# Editing a nanobody against the toxin RelE

An aspartate sits on a helix of the addiction module toxin RelE from Planctomycetota, a negative charge beside a patch of nonpolar side chains. This site is the target for a nanobody (VHH). All structures and binding effects here are predictions from modelled interfaces, not measurements.

Target sequence: MAYRVEIDRQALKVMAGLPNKIQRQIAERIDSLADDPFPPDAEQIKGQVDIRRIRSGDYRIAYTIRKNILCVLVLRIGDRKDFYRYFDR

Starting nanobody: DVQLVESGGGLVQAGGSLRLSCAASGFTFSDYYMYWGRQAPGKGREWVSGINKKGNVVAYASSVKGRFTISRDNAKNTLYLQMNNLKPEDTALYYCVKDDGERSNFGGLDLVGAYWGQGTQVTVSS

In silico complex, binder last:
Amino acid sequence: MAYRVEIDRQALKVMAGLPNKIQRQIAERIDSLADDPFPPDAEQIKGQVDIRRIRSGDYRIAYTIRKNILCVLVLRIGDRKDFYRYFDR
Amino acid sequence: DVQLVESGGGLVQAGGSLRLSCAASGFTFSDYYMYWGRQAPGKGREWVSGINKKGNVVAYASSVKGRFTISRDNAKNTLYLQMNNLKPEDTALYYCVKDDGERSNFGGLDLVGAYWGQGTQVTVSS
């Protein structure tokens, strides 16, 4: 089942500020979500039922899945510390 | 030689739609991320939308999200931009832009080092 992936502008801005090698690694992980948005390393973010995260080195990629329209929305990209600030209570 | 030839621009009333096309040649189209950029009169160039090699990962500038749809047909070496609900603020010269292969991030948002086409004019009247 193939999904369309859209990257939110805020996530894109973070990605654009990273070294090129890191950008390529993250882009490859995001590309893979179109083929399978449920990779083995995907985990739900605590307290966020509809948001999953995957890893690319020291970086985390948060996304949601809208199964009814086969769409993935990448919401946030950040290193380990900065990434979880958006989801902390 | 890399060639990017945009078409489909024109004059349209606000609320209308246009579909832009970009015919690409001189490189292996499916190996590259592609983008649309635009330049309004008296303003700098603006990144509008990007699309990955396969066409299944996309991103949009906030000003066009929900109204514009980027797509590509790798068999035809063609990039598309479907523009709906056009506004006078969308008036610009629209450019097809090819990634230089060192940026796999939907264009470092300034698109420095990328290849730009000649552009196609879109004019949206009130």
């Amino acid at each position: 089942m193939a999904y369309r992936v859209e990257i939110d502008r805020q996530a894109l801005k973070v990605m654009a500020g990273l070294p090129n090698k890191i950008q390529r690694q993250i882009a490859e992980r995001i590309d893979s979500l179109a083929d399978d948005p449920f990779p083995p390393d995907a985990e739900q973010i605590k307290g966020q039922v509809d948001i999953r995260r995957i890893r690319s080195g020291d970086y985390r990629i948060a996304y949601t899945i809208r199964k009814n329209i086969l769409c993935v929305l990448v919401l946030r990209i950040g290193d380990r510390k900065d990434f979880y600030r958006y989801f902390d209570r | 030689d890399v060639q990017l030839v945009e078409s489909g621009g024109g004059l349209v009333q606000a609320g209308g739609s246009l579909r832009l096309s970009c015919a690409a040649s001189g490189f292996t189209f499916s190996d590259y991320y592609m983008y649309w950029g635009r330049q309004a009169p008296g303003k700098g160039r603006e990144w509008v939308s990007g699309i990955n090699k396969k066409g299944n990962v996309v991103a949009y500038a906030s000003s066009v999200k929900g109204r514009f749809t980027i797509s590509r047909d790798n068999a035809k070496n063609t990039l598309y931009l479907q523009m709906n609900n056009l506004k006078p603020e969308d008036t610009a010269l629209y450019y097809c832009v090819k990634d230089d292969g060192e940026r796999s991030n939907f264009g470092g948002l300034d698109l420095v080092g990328a290849y730009w086409g000649q552009g196609t004019q879109v004019t949206v009247s009130s």

Numbering is sequential along each chain, not by an antibody scheme. At the start, binder Y33 and N52 hydrogen bond to that aspartate, target D31. The binder's CDR2 pairs with the target strand from V5 to I7, while CDR3 lies against target I7, L12, M15 and Q23. All edits are in the binder, and each design is compared with the parent sequence, the best so far.

## Design 1: V58T, N105E, F106L

These substitutions sharply reduce predicted affinity. In the parent sequence, V58 pairs backbones with target V5 and I7, N105 hydrogen bonds to target Q23, and F106 rests on target I7 and L12. The variant has no reliable pose, so the costs of added polarity and a lost ring cannot be separated.

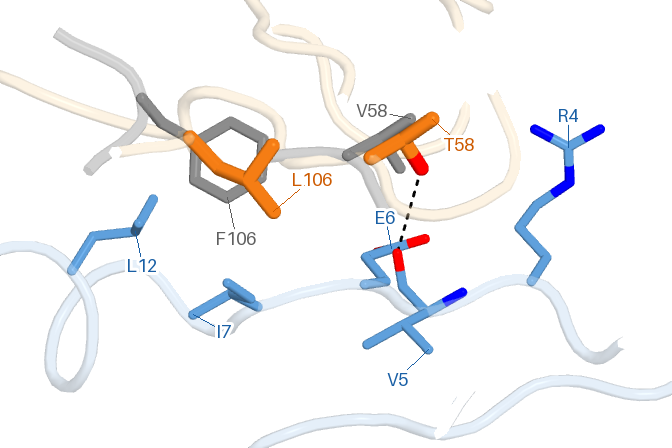
V58T and F106L near target R4 to I7 and L12, with old side chains gray, new ones orange and target residues blue. Here and below, any dashes link polar atoms that lie close in one sampled model; the discussion ignores those that don't recur across predictions.

## Design 2: V57T, N105G

Carrying V57T and N105G, the binder is impaired in predicted binding. T57 keeps target V5 and I7, loses I30 and hydrogen bonds to D31. Glycine gives up the contacts of N105 with target M15 and Q23, a plausible cost despite a new bond from the binder's E102 backbone to target R24.

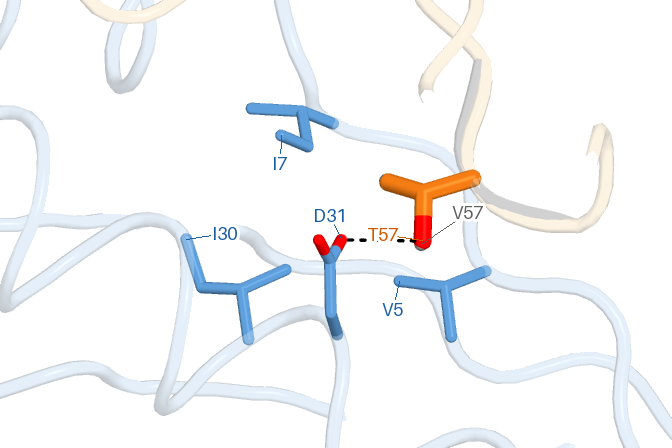
V57T with target V5, I7, I30 and D31.

## Design 3: V58I, A59L

This mutant should bind far less avidly than the parent sequence. Both edits enlarge CDR2 side chains, at the paired strand and at A59, which only grazes target I7 and L12. Crowding is possible, but no dependable pose emerges to show it.

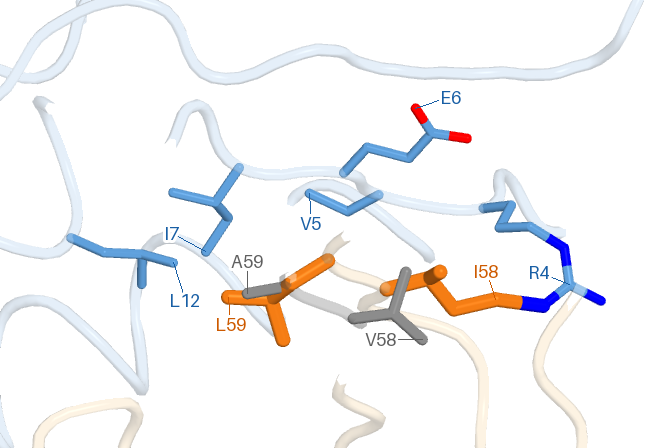
V58I and A59L beside target R4 to I7 and L12.

## Design 4: Y33K, N52Y, V58M

If these edits are introduced, binding is expected to weaken. M58 preserves the strand pairing and lies against target R4 and E6. K33 makes no lasting contact, and Y52 leans on target A27 and D31. Neither keeps its hydrogen bond to D31, which may explain the decline.

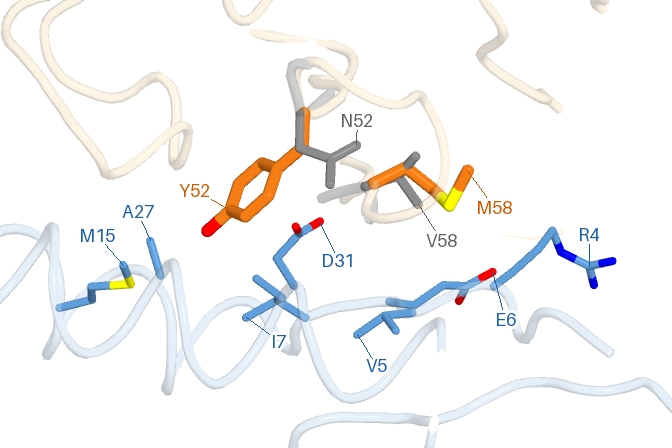
V58M and N52Y with target R4 to I7, M15, A27 and D31.

## Design 5: Y33W, K54V, F106V

These substitutions greatly reduce predicted affinity, and the pose becomes uncertain. They remove the Y33 hydroxyl that bonds to target D31, the K54 charge that pairs with target D35, and the F106 ring over target I7 and L12. Any of these losses could contribute.

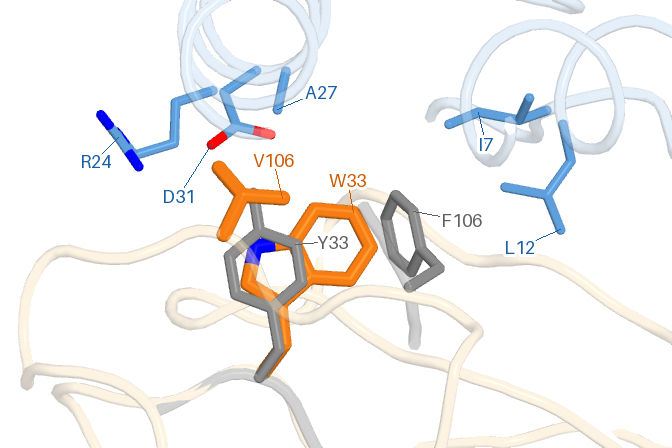
F106V and Y33W laid onto the earlier pose, with target I7, L12, R24, A27 and D31.

## Design 6: N52F, V58P

Carrying this pair, the binder is severely impaired in modelled binding and finds no convincing pose. Phenylalanine cannot replace the N52 hydrogen bond to target D31. Proline lacks a backbone NH, so it probably disrupts pairing with the target strand.

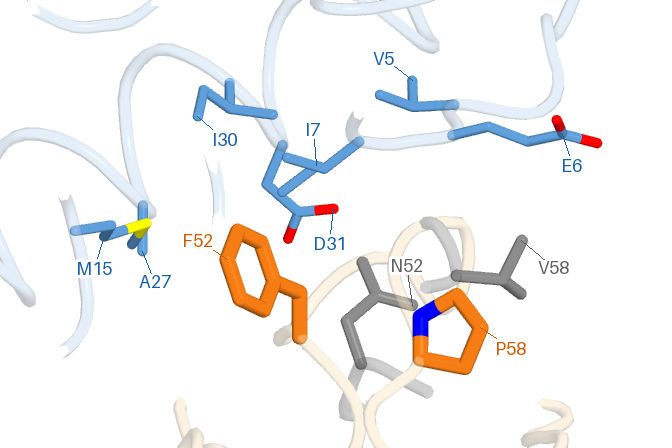
N52F and V58P near target V5 to I7, M15, A27, I30 and D31.

## Design 7: N56T, E102R, L109F

This mutant should bind more avidly and becomes the parent sequence. T56 keeps the backbone bond to target V5 and the contact with A34. R102, like the glutamate, only brushes target N20 and R24, while F109 loses the leucine's steady contacts with target L12, K13 and A16. These contacts do not explain the gain.

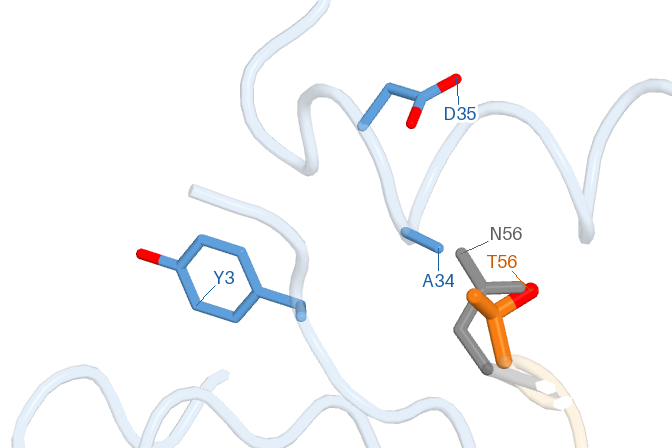
N56T with target Y3, A34 and D35.

## Design 8: R102S, R103Q

If both arginines are replaced, binding is predicted to weaken. Old and new side chains alike only skim the target helix around R24. Farther away, binder V58, Y60 and I70 lose contact with target R4, suggesting an indirect effect on how the nanobody sits.

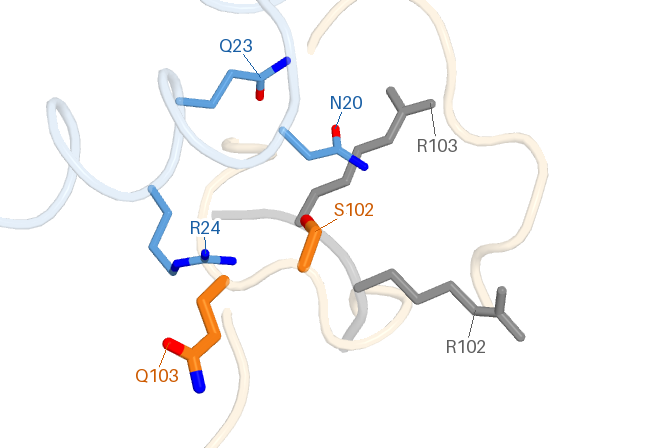
R103Q and R102S near target N20, Q23 and R24.

## Design 9: N105T, F106W

These substitutions enhance predicted affinity, and both are carried forward. Position 105 still bonds to target Q23, now through its backbone, as does W106. The larger ring keeps target I7 and L12 and adds M15. Fuller coverage of this nonpolar patch may outweigh the lost contacts of binder Y60 and S104 with target R4 and R24, respectively.

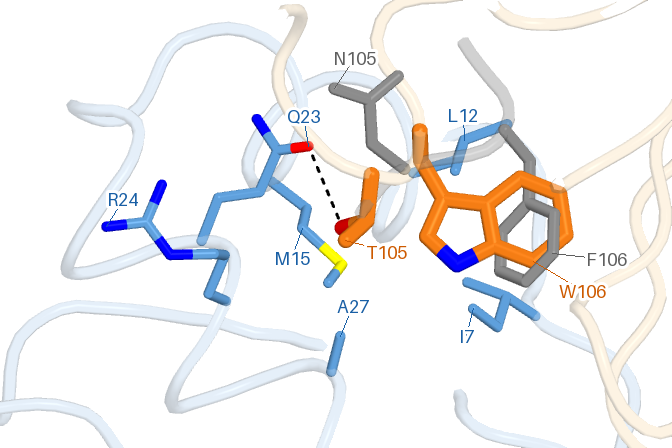
F106W and N105T with target I7, L12, M15, Q23, R24 and A27.

## Design 10: V57T, D99A

Carrying this pair, the binder is improved in predicted binding and becomes the parent sequence. T57 again trades target I30 for a hydrogen bond to D31, its methyl suiting V5 and I7 and its hydroxyl the carboxylate. Position 99 has no steady target contact before or after, yet binder T105 settles against target Q23, and F109 against target L12 and A16. V57T also appears in design 2, so its partners or background evidently matter.

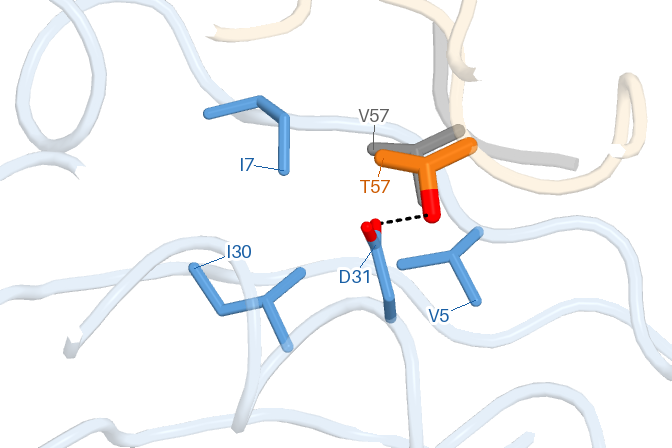
V57T with target V5, I7, I30 and D31.

## Design 11: T57Y, V58N

This mutant should bind much less avidly, and it yields no trustworthy pose. Tyrosine may be too large for the space T57 occupies among target V5, I7 and D31. Asparagine, less inclined to form strands than valine, may loosen the neighboring backbone pairing.

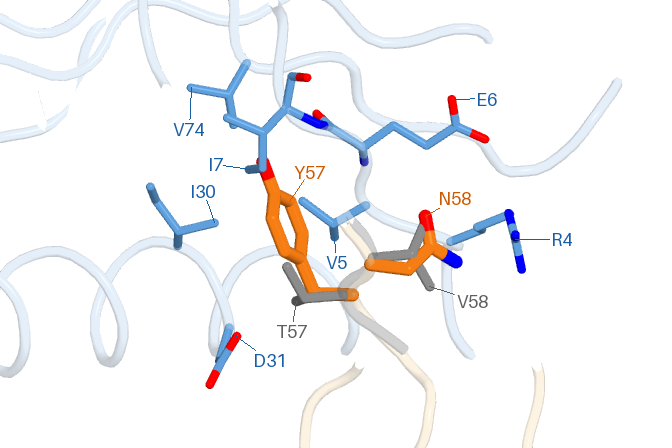
T57Y and V58N laid onto the earlier pose, with target R4 to I7, I30, D31 and V74.

## Design 12: V58K, R103L, W106F

If these edits are introduced, modelled binding weakens greatly and the pose is unresolved. In the parent sequence, W106 now covers target I7, M15, A27 and I30 and hydrogen bonds to D31. Phenylalanine is smaller and has no ring NH to donate. K58 could also repel target R4, while R103 has little direct contact to lose.

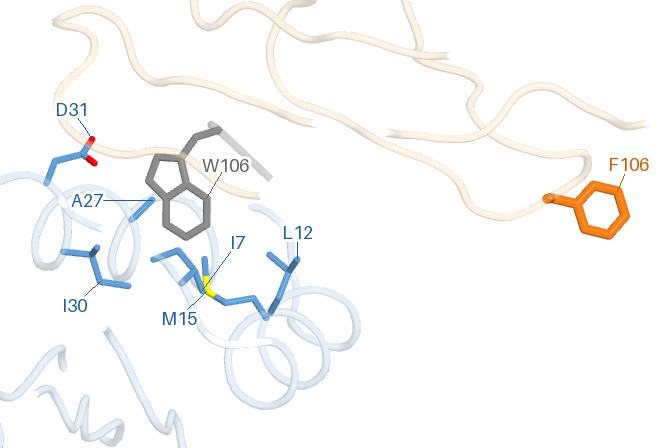
W106F laid onto the earlier pose, with target I7, L12, M15, A27, I30 and D31.

## Design 13: R102Y, R103I, S104E

These substitutions sharply reduce predicted affinity, leaving no clear pose. The original residues make only glancing contact around target R24, so lost contacts explain little. Exchanging two positive charges for a negative one may alter the conformation of CDR3.

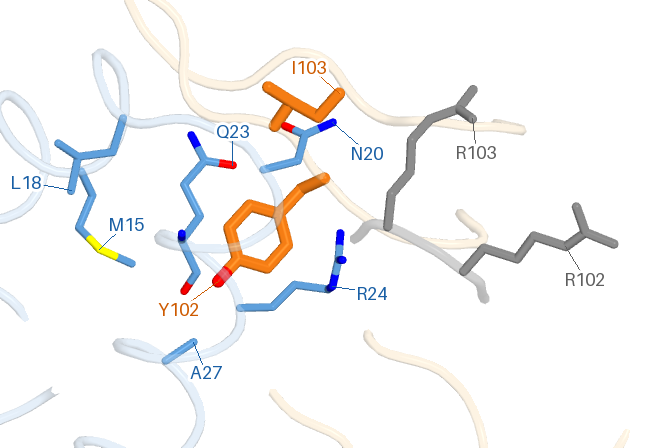
R103I and R102Y laid onto the earlier pose, with target M15, L18, N20, Q23, R24 and A27.

## Design 14: V58Q, D110Y

Carrying this pair, the binder is heavily impaired in predicted binding. A flexible polar chain replaces the valine against target R4 and E6, and a large ring replaces an aspartate that scarcely reaches target N20. Without a credible pose, neither edit can be singled out.

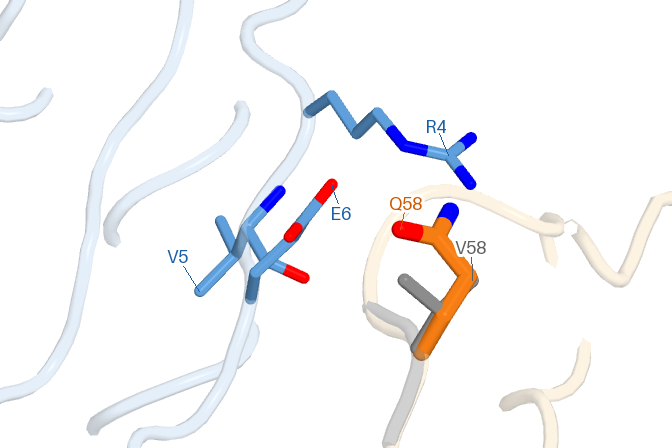
V58Q laid onto the earlier pose, with target R4, V5 and E6.

## Design 15: R103L, T105V, F109A

This mutant should bind less avidly than the parent sequence. L103 stays peripheral, and V105 keeps target Q23 and R24 but loses A27. Alanine abandons the surface F109 covers on target L12, M15, A16 and Q23. That seems the likeliest cost, although binder Y33 regains its bond to target D31.

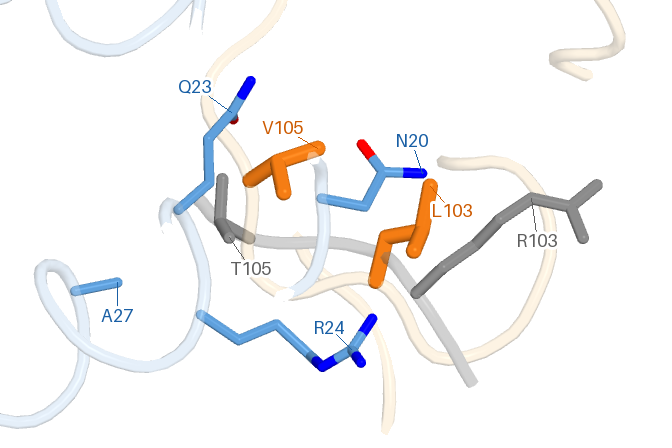
T105V and R103L with target N20, Q23, R24 and A27.

## Design 16: R102L, F109L

If these leucines are introduced, binding is expected to weaken. L109 retains only target L12. L102 reaches L12 too and bonds through its backbone to target Q23, while binder R103 bonds to target A16, L18 and N20. However, T105 leaves target Q23, R24 and A27, so the loop appears to rearrange at a net cost.

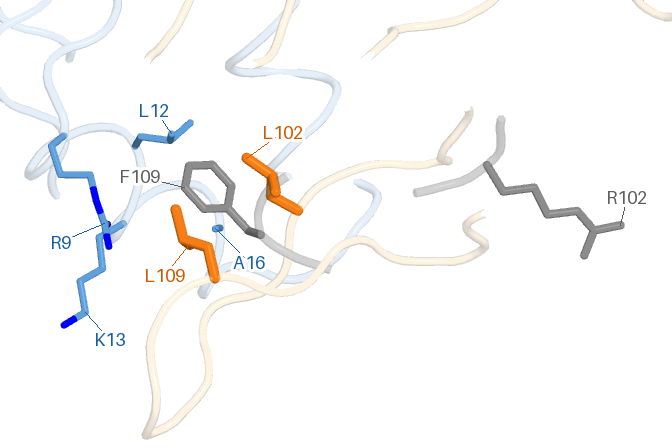
F109L and R102L with the old binder laid onto the new pose, near target R9, L12, K13 and A16.

## Design 17: Y33T, V58I, D110E

These substitutions are roughly neutral for predicted affinity and are not carried forward. T33 drops a marginal contact with target D31. I58 keeps target R4 and the backbone bond to V5 but loses E6. The longer E110 hydrogen bonds to target N20, while binder T105 slips off target Q23. Gains and losses may cancel.

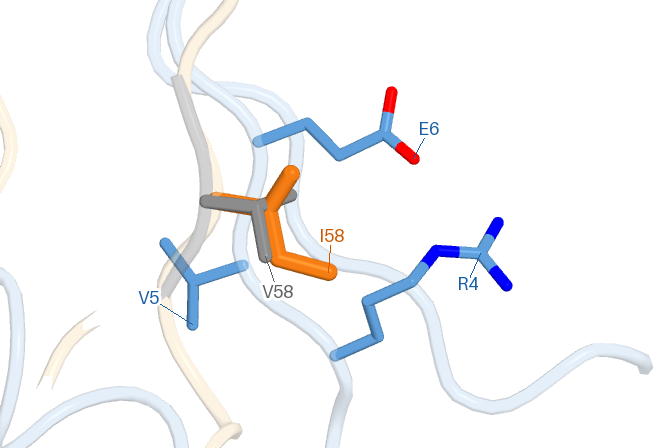
V58I with target R4, V5 and E6.

## Design 18: V58I, W106P

Carrying this pair, the binder is severely impaired in predicted binding. The pose shifts, neither edited residue holds the target, and binder T105 loses target Q23, R24 and A27. Since design 17 accommodates V58I, proline is the likelier cause: it removes the large ring and constrains the loop backbone.

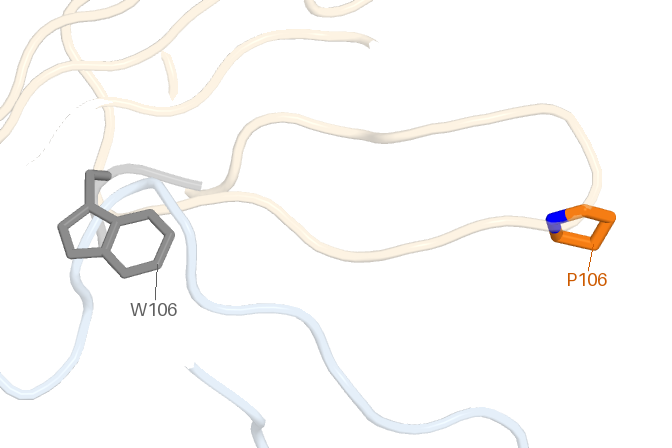
W106P with the old binder laid onto the new pose, with no target residue close enough to draw.

## The resulting nanobody

Design 10 is the best overall, with N56T, V57T, D99A, E102R, N105T, F106W and L109F. Its modelled interface is confident, and its predicted binding is far better than the starting nanobody's.

Final sequence: DVQLVESGGGLVQAGGSLRLSCAASGFTFSDYYMYWGRQAPGKGREWVSGINKKGTTVAYASSVKGRFTISRDNAKNTLYLQMNNLKPEDTALYYCVKADGRRSTWGGFDLVGAYWGQGTQVTVSS

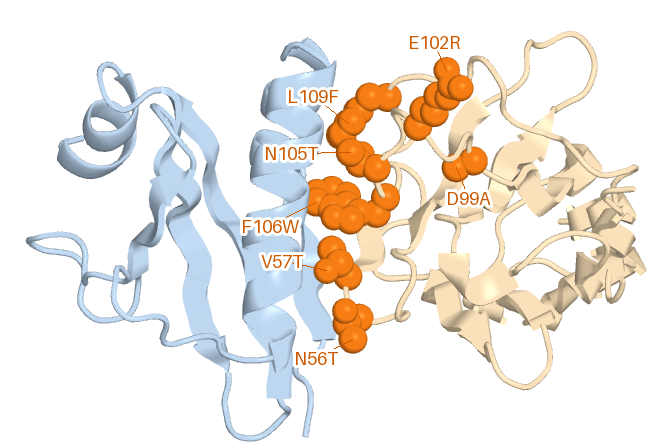
The final complex, with the target pale blue, the binder pale orange and side chains that differ from the start as orange spheres.

## What this target wants

The predictions favor a CDR2 that pairs with the target strand at V5, through binder T56 and V58. Position 58 suits a nonpolar, strand-forming residue: valine, or isoleucine in one setting. Target D31 is served by compact hydrogen-bond donors at binder 52 and 57, with T57 also covering target V5 and I7.

In CDR3, they favor tryptophan at 106, spanning target I7, M15, A27 and I30 while bonding to D31. Phenylalanine at 109 covers target L12, M15 and A16, and threonine at 105 fits against target Q23, R24 and A27. Binder W47 and A59 add nonpolar contact with target L12, and framework Y60 and K65 bond to the target strand.

The predictions disfavor designs with proline or polar residues at 58, aromatics at 52 or 57, smaller side chains at 106 or 109, or replacements for R102 and R103, despite those arginines' slight contact. Every design combines edits, so these preferences remain inferences.